Edits to a nanobody directed against p53 and DNA damage-regulated protein 1

The site on p53 and DNA damage-regulated protein 1 from Polyphaga posed a mixed chemical problem. Its helices and strands set hydrophobic side chains among lysines and glutamates, so a binder had to cover nonpolar surface without stranding charges or backbone hydrogen-bonding groups. All structures and binding outcomes below were computed, not measured.

Target sequence: MSGDLDKSIIYLTEVEKLGQDILTQKETKLQLSNAQNKFREAYRALQDCHERKTWLKVGSVYVQLPVEECRGILKEEIDKVTIDIDNLYENIKDNVSKLRDLEHLPGIEGFRLKPMTGKEADAIHKAYGFK

Starting nanobody (VHH) sequence: EVQLVESGGGLVQAGGFLRLSCELRGSILSDYAMAWFRQAPGKEREFVAGMDSDTDYAEFVKGRFTISRDNAKSTVYLQMSSLKPEDTAIYFCARLIFLASEGGISLVQYWGRGTQVTVSS

Here is the predicted structure of the unmutated complex.
Amino acid sequence: MSGDLDKSIIYLTEVEKLGQDILTQKETKLQLSNAQNKFREAYRALQDCHERKTWLKVGSVYVQLPVEECRGILKEEIDKVTIDIDNLYENIKDNVSKLRDLEHLPGIEGFRLKPMTGKEADAIHKAYGFK
Amino acid sequence: EVQLVESGGGLVQAGGFLRLSCELRGSILSDYAMAWFRQAPGKEREFVAGMDSDTDYAEFVKGRFTISRDNAKSTVYLQMSSLKPEDTAIYFCARLIFLASEGGISLVQYWGRGTQVTVSS
């Protein structure tokens, strides 16, 4: 009796953890996508800049750099964010796959747990944006 | 579109004070670091005061100028006191974009049109 309850709690905890991880990863990916758009906007704005130099803050110090060096810094930042976005995309796919594997585990009904219903799966799919 | 609109400049006698305002339009102020710069005739633009999580001041204004913000009004302020003729300049508001992977580097992305401050002796 307590072993059946313990296995039910472990299953529900794993499902909730994966769901939380997916939501966190999607939120982080959205934040990075927004930052990338801001960096691209700044990159284009500096392309149209008539001045040869612009200002940047490094720690507590304000210095001037040539606009082309500042555009280079933005390009590097855009590239780093792109890599992070791609990594999050792959991690989200992995966690979605793990969640689906938990849905199809044999013997779950033997613990008085039901596999996720089609309606529950649809709600999770809609909430987490897979399939 | 992003716009920075400065106001509050004018003519003031030495020892006086002014408060400059900079309204950020088209963006959420709390998302950005902001700064004030100034440019006297025939001179290069120079940093005056900046604000992100902390405040920074150029040495020549320390103790006399204070930067602050009101996120509800989307406005950054520069409170200037003990003004000197050397403070005569066009004052510009700037919005910066933070580059997290560069250890706290921020770039000036947008400038306002500036507001004239003239301090008579």
């Amino acid at each position: 009796m307590s072993g059946d309850l313990d296995k039910s709690i472990i299953y529900l905890t794993e499902v909730e953890k994966l769901g939380q991880d997916i939501l966190t990863q999607k939120e982080t990916k959205l934040q990075l996508s927004n930052a990338q758009n801001k960096f691209r906007e700044a990159y284009r704005a500096l392309q149209d800049c008539h001045e040869r130099k612009t200002w940047l803050k490094v720690g507590s110090v304000y210095v001037q750099l040539p606009v082309e060096e500042c555009r280079g810094i933005l390009k590097e930042e855009i590239d780093k964010v792109t890599i992070d976005i791609d990594n999050l995309y792959e991690n989200i796919k992995d966690n979605v796959s793990k969640l689906r594997d938990l849905e199809h585990l044999p013997g779950i009904e033997g613990f008085r747990l039901k596999p996720m219903t089609g309606k529950e799966a649809d709600a999770i799919h809609k909430a987490y944006g897979f399939k | 579109e992003v716009q920075l609109v400065e106001s509050g400049g004018g003519l003031v006698q030495a020892g006086g004070f002014l408060r400059l305002s900079c309204e950020l339009r088209g963006s959420i102020l709390s998302d950005y670091a902001m700064a004030w710069f100034r440019q006297a005739p025939g001179k290069e633009r120079e940093f005056v005061a900046g604000m992100d999580s902390d405040t920074d001041y150029a040495e020549f204004v320390k103790g006399r100028f204070t930067i602050s913000r009101d996120n509800a009004k989307s406005t950054v302020y520069l409170q200037m006191s003990s003004l000197k003729p050397e403070d005569t300049a066009i004052y510009f508001c700037a919005r910066l974009i933070f580059l997290a992977s560069e250890g706290g580097i921020s770039l000036v992305q947008y400038w306002g049109r500036g507001t004239q401050v003239t301090v008579s002796s």

Residues were numbered sequentially along each chain, not by an antibody convention. Each candidate was made from, and compared with, the best design so far, termed the template. Edits were in the binder's CDR3 unless noted.

(1) The edit set S101P/I105L/L107D was predicted to underperform the template. No reliable pose emerged. In the template, Ser101 hydrogen-bonded to target Glu77, Ile105 lay against target Leu56, and Leu107 met target Leu56, Cys70 and Leu74. Burying an aspartate among those nonpolar residues was a plausible cost, though it was not tested alone.

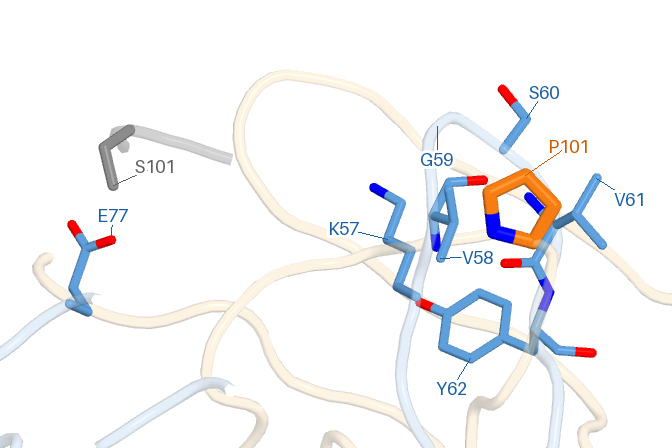
S101P laid onto the earlier design's pose near target Glu77 and Lys57 to Tyr62, with the old side chain gray, the new one orange and target residues blue. Throughout, dashed lines are the polar contacts of just the one model drawn; a bond that most other predictions lack is treated as absent in the text.

(2) For A100P, the model indicated improved binding, and this candidate became the template. Ala100 had only grazed target Glu77, whereas proline rested against it. Binder Asp31 also gained contact with target Lys38, and Ile105 with target Ile73. The proline ring may have added surface while stiffening the loop in a suitable shape.

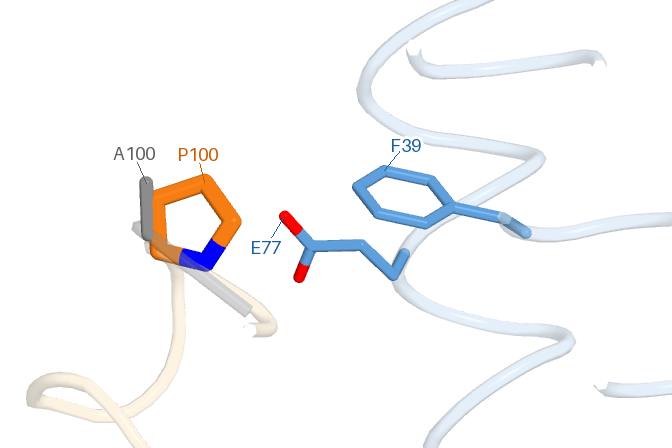
A100P with target Phe39 and Glu77.

(3) Edited by I97V/L99I/P100D, the binder was expected to bind about as strongly, and the template was kept. Val97 retained little of the isoleucine's contact with target Phe39 and Ala42. Ile99 met target Ile73 and Leu74, giving up Phe39 and Glu77, while Asp100 still lay against Glu77. Salt bridges to target Lys38 and Glu41 disappeared, perhaps offset by a new backbone hydrogen bond from binder Gly104 to target Gly59.

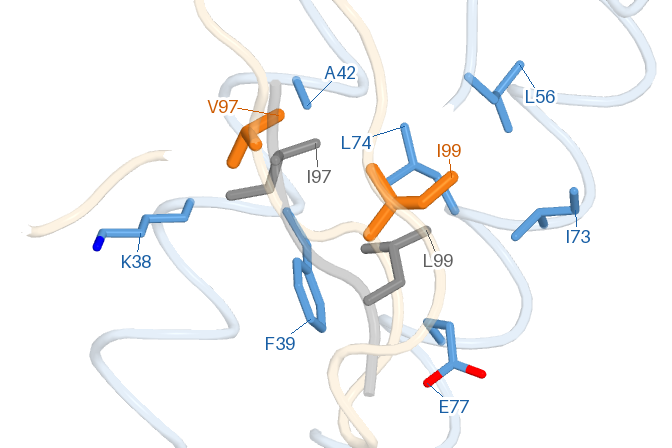
L99I and I97V with target Lys38, Phe39, Ala42, Ile73, Leu74 and Glu77.

(4) Relative to the template, L99F/V108A gave a far poorer predicted binder. Leu99 had touched target Phe39, Leu74 and Glu77, and Val108 had joined target Trp55 through packing and a backbone hydrogen bond. The candidate could not be placed with confidence, and the two edits could not be separated.

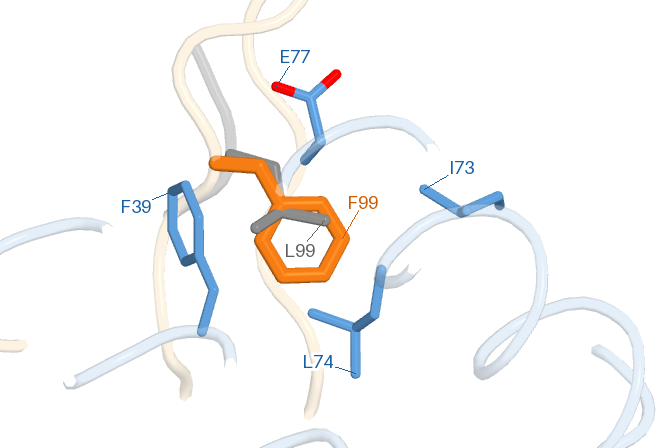
L99F with target Phe39, Ile73, Leu74 and Glu77.

(5) In the G50W/I97V/P100R candidate, the modelled interaction was greatly weakened. In CDR2, Trp50 reached target Lys57 and Tyr62, where glycine had scarcely brushed Tyr62. Val97 exchanged target Phe39 and Ala42 for Lys38. Arg100 kept contact with target Glu77 but brought positive charge near target Lys80. That repulsion, or the bulk of tryptophan, may have outweighed the added contact.

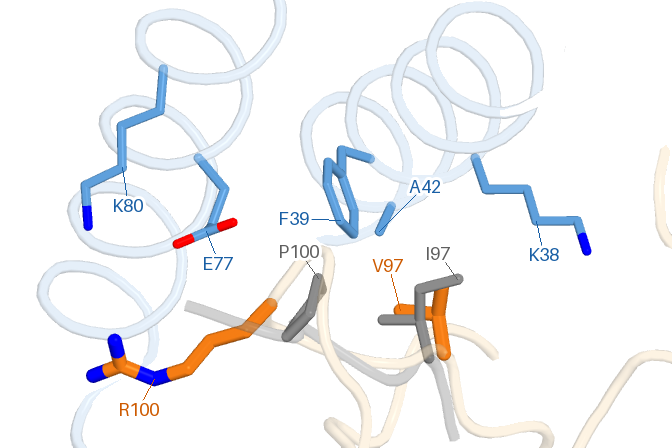
P100R and I97V with target Lys38, Phe39, Ala42, Glu77 and Lys80.

(6) The single edit L99F was predicted to fall far short of the template. Phenylalanine touched the same target residues as leucine, but neighbouring Pro100 lost its packing on target Glu77, and Ser101 lost its backbone hydrogen bond to that residue. The larger ring probably fitted poorly between the target helices and disturbed the adjoining loop.

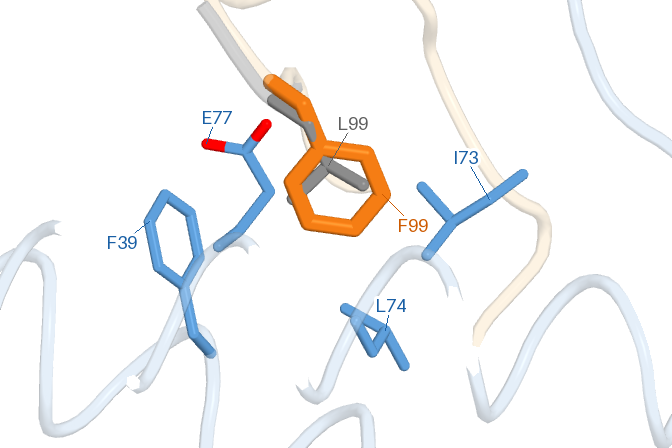
L99F with target Phe39, Ile73, Leu74 and Glu77.

(7) The model returned impaired binding for L99F/S101G. Phe99 added target Ile73 to the leucine's contacts, while Gly101 gave up the serine's hydrogen bonding to target Glu77. The deficit was smaller than with L99F alone, possibly because a flexible glycine helped accommodate the ring.

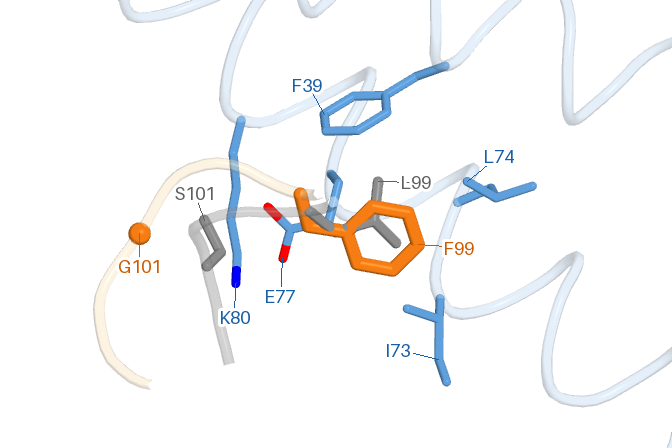
L99F and S101G with target Phe39, Ile73, Leu74, Glu77 and Lys80.

(8) With L107W/V108W, the binder was expected to bind far less strongly. No dependable pose was found. Leu107 had been tucked among target Leu56, Cys70 and Leu74, with Val108 against target Trp55. Adjacent tryptophans were probably too bulky for this close approach, although hydrophobic like the residues they replaced.

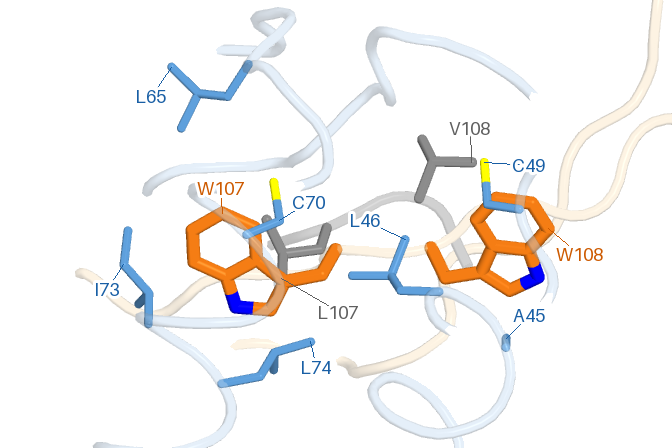
L107W and V108W with target Ala45, Leu46, Cys49, Leu65, Cys70, Ile73 and Leu74.

(9) G104L made the candidate a poorer predicted binder than the template. Gly104 had made only marginal contact with target Lys57 and Gly59. Leu104 formed a backbone hydrogen bond with Gly59, but binder Asp31 lost its salt bridge to target Lys38 and Ile97 left target Phe39. The loop may have depended on conformations more accessible to glycine.

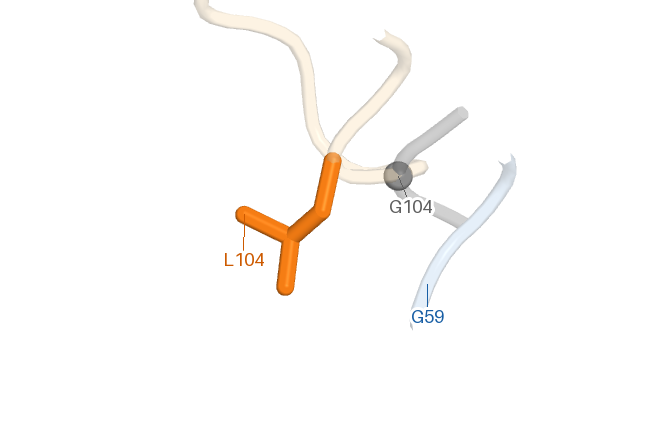
G104L with target Gly59.

(10) In the S101G/V108A candidate, the computed interaction was much weakened. The edits removed the hydroxyl bonded to target Glu77 and trimmed the side chain lying on target Trp55. Without a credible pose, the loss could not be assigned to either change.

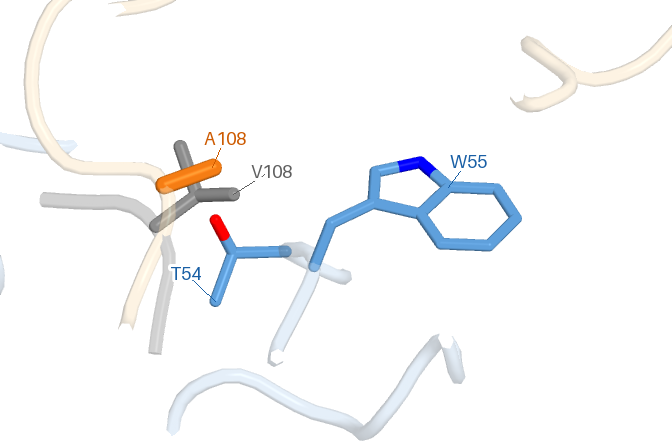
V108A with target Thr54 and Trp55.

(11) The edit set D31Y/E102Q/S106T was predicted to underperform the template. In CDR1, Tyr31 still lay against target Lys38 but could not form the aspartate's salt bridge. Gln102 touched target Ile73, where glutamate had had no steady partner, and Thr106 preserved the backbone hydrogen bond with target Lys57. Binder Ile105 traded target Val58 and Ile73 for Leu56. This rearrangement and the lost charge pair were both possible causes.

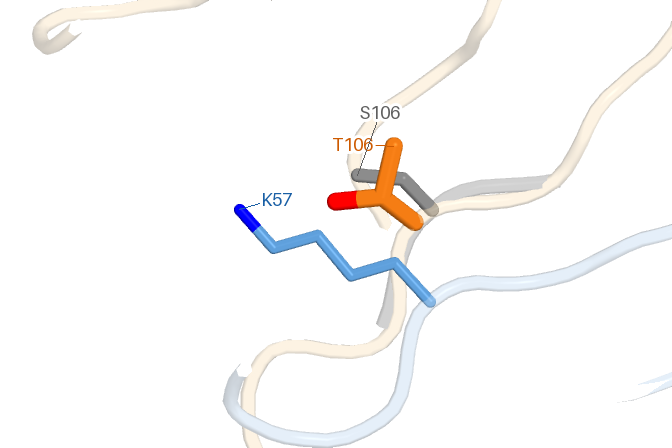
S106T with target Lys57.

(12) Modelling of I97L/G104L/V108E indicated impaired binding. The pose shifted, with Leu97 exchanging target Phe39 for Glu41 and the formerly marginal position 104 engaging target Lys57. Glu108 lost the valine's packing and backbone pairing with target Trp55 and lay instead against target Glu51. Those like charges were probably unfavorable, although G104L had been detrimental by itself.

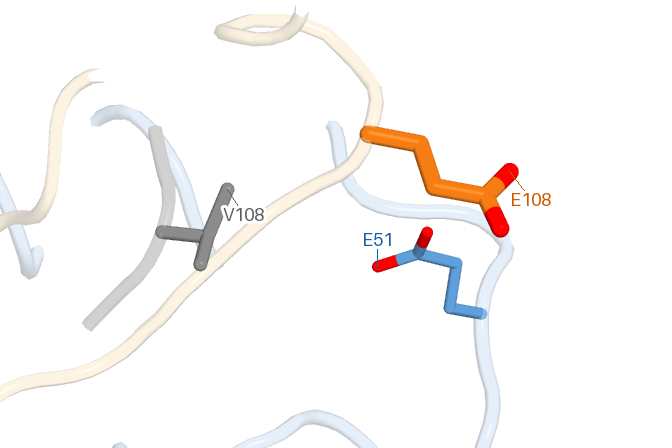
V108E near target Glu51, with the old binder laid onto the new pose.

(13) Edited by E102S/I105V/Y110H, the binder was expected to bind more strongly, and it became the template. Ser102 hydrogen-bonded to target Glu77 through backbone and side chain, whereas glutamate had made no lasting contact. Val105 kept target Val58 and exchanged Ile73 for Leu56. His110 lay against target Glu41 and Ala45, without the tyrosine's hydrogen bond to Glu41. Replacing an acid with a hydrogen-bond donor beside Glu77 was chemically reasonable, but its share of the gain was not isolated.

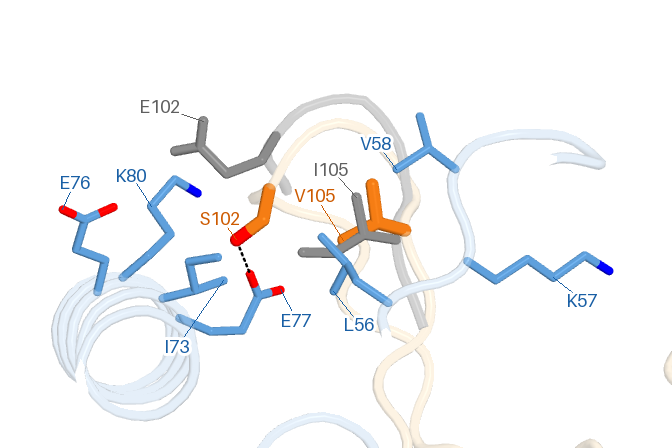
I105V and E102S with target Leu56, Val58, Ile73, Glu76, Glu77 and Lys80.

(14) Against this template, Y32E/P100N/S101H gave a poorer predicted binder. In CDR1, Glu32 replaced the tyrosine's packing on target Lys38 with a salt bridge, but binder Asp31 lost its own, as did Arg95 with target Glu41. Asn100 exchanged proline's packing on target Phe39 and Glu77 for a backbone hydrogen bond to Glu77. His101 kept the serine's partners and added target Val81 and Asp84. These new contacts apparently did not repay the losses.

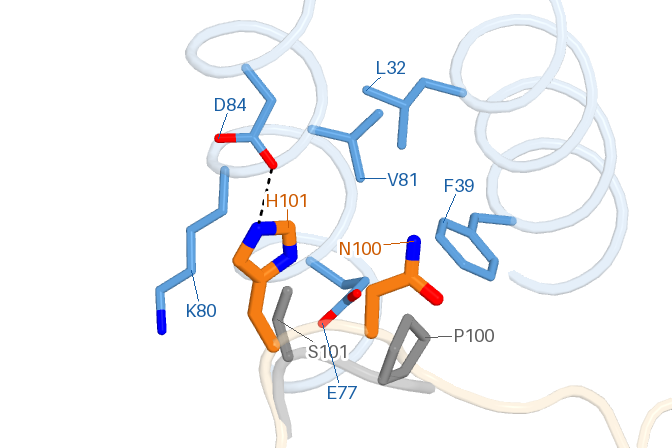
S101H and P100N with target Phe39, Glu77, Lys80, Val81 and Asp84.

(15) In the L99F/G104L candidate, the predicted interaction was severely weakened. The model settled on no trustworthy pose. Leu99 had contacted target Phe39, Leu74 and Glu77, while Gly104 had no stable partner. Each enlargement had been unfavorable alone in the previous template, suggesting that the loop still could not accommodate them.

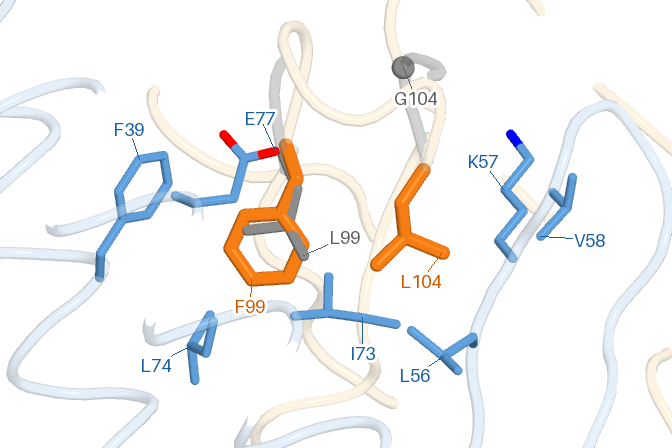
L99F and G104L with target Phe39, Leu56, Lys57, Val58, Leu74 and Glu77.

(16) The edit set S106A/V108A was predicted to outperform the template and replaced it. Ala106 kept the backbone hydrogen bond with target Lys57, and Ala108 kept those with target Thr54 and Trp55, along with packing on Trp55. Binder Ile97 regained target Ala42, Gln109 reached target Leu46, and His110 hydrogen-bonded to target Glu41. Smaller side chains may have let the loop seat better. V108A had also appeared in candidates 4 and 10, so its effect seemed to depend on the accompanying residues.

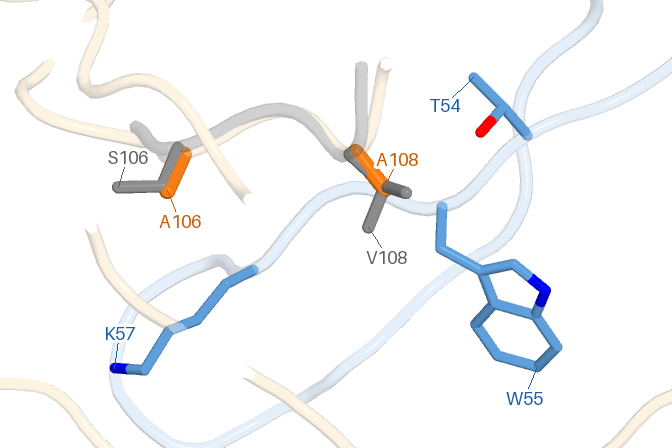
V108A and S106A with target Thr54, Trp55 and Lys57.

(17) For L107G, the model indicated greatly impaired binding, and the template was kept. Glycine removed the side chain nestled among target Leu56, Cys70 and Leu74, and no confident placement remained. This single edit suggested that Leu107 was a hydrophobic anchor, consistent with candidates 1 and 8.

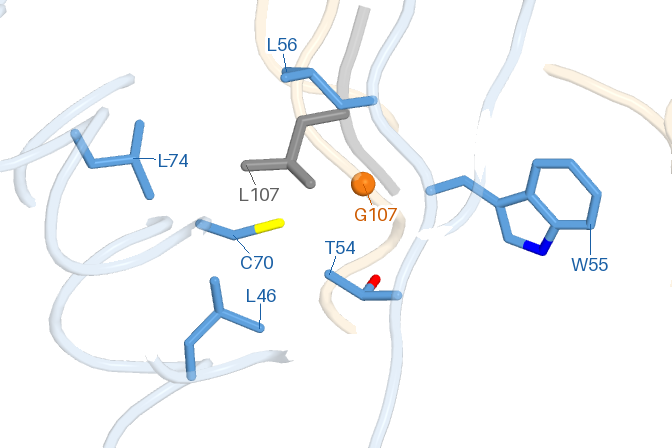
L107G with target Leu46, Thr54, Trp55, Leu56, Cys70 and Leu74.

The best design overall was candidate 16, carrying A100P/E102S/I105V/S106A/V108A/Y110H. It had a confidently modelled interface and was predicted to bind far better than the starting nanobody.

Final sequence: EVQLVESGGGLVQAGGFLRLSCELRGSILSDYAMAWFRQAPGKEREFVAGMDSDTDYAEFVKGRFTISRDNAKSTVYLQMSSLKPEDTAIYFCARLIFLPSSGGVALAQHWGRGTQVTVSS

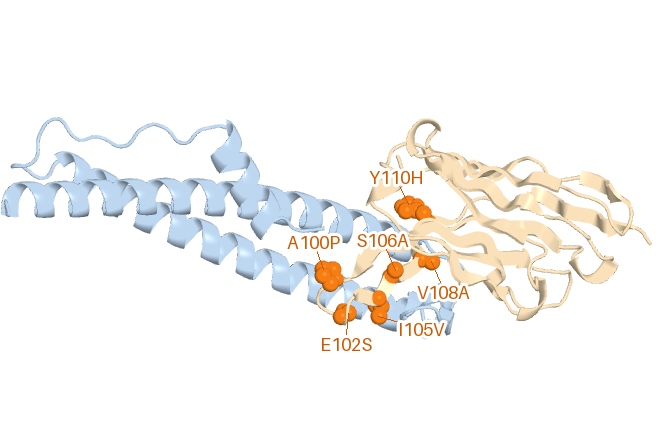
The whole final complex, with the target pale blue, the binder pale orange and side chains differing from the start shown as orange spheres.

The predictions favored a CDR3 that paired its backbone at positions 106 and 108 with target Thr54, Trp55 and Lys57, with alanine sufficient at both. They favored leucine at 107 against target Leu56, Cys70 and Leu74, and medium aliphatic residues at 97 and 99 near target Phe39 and at 105 beside Leu56 and Val58. Proline at 100, serines at 101 and 102 facing target Glu77, and glycine at 104 completed the preferred loop.

Around this core, binder Phe37 and Trp111 covered target Trp55, and Phe47 met target Tyr62. Complementary charges paired binder Asp52 and Asp56 with target Lys57, Asp31 with Lys38, and Arg95 with Glu41, which also bonded to binder His110.

The predictions disfavored phenylalanine at 99, leucine at 104 and glycine at 107. With less certainty, because they came in combinations, they also disfavored aspartate at 107, tryptophans at 107 and 108, and like charges placed near target Glu51 or Lys80.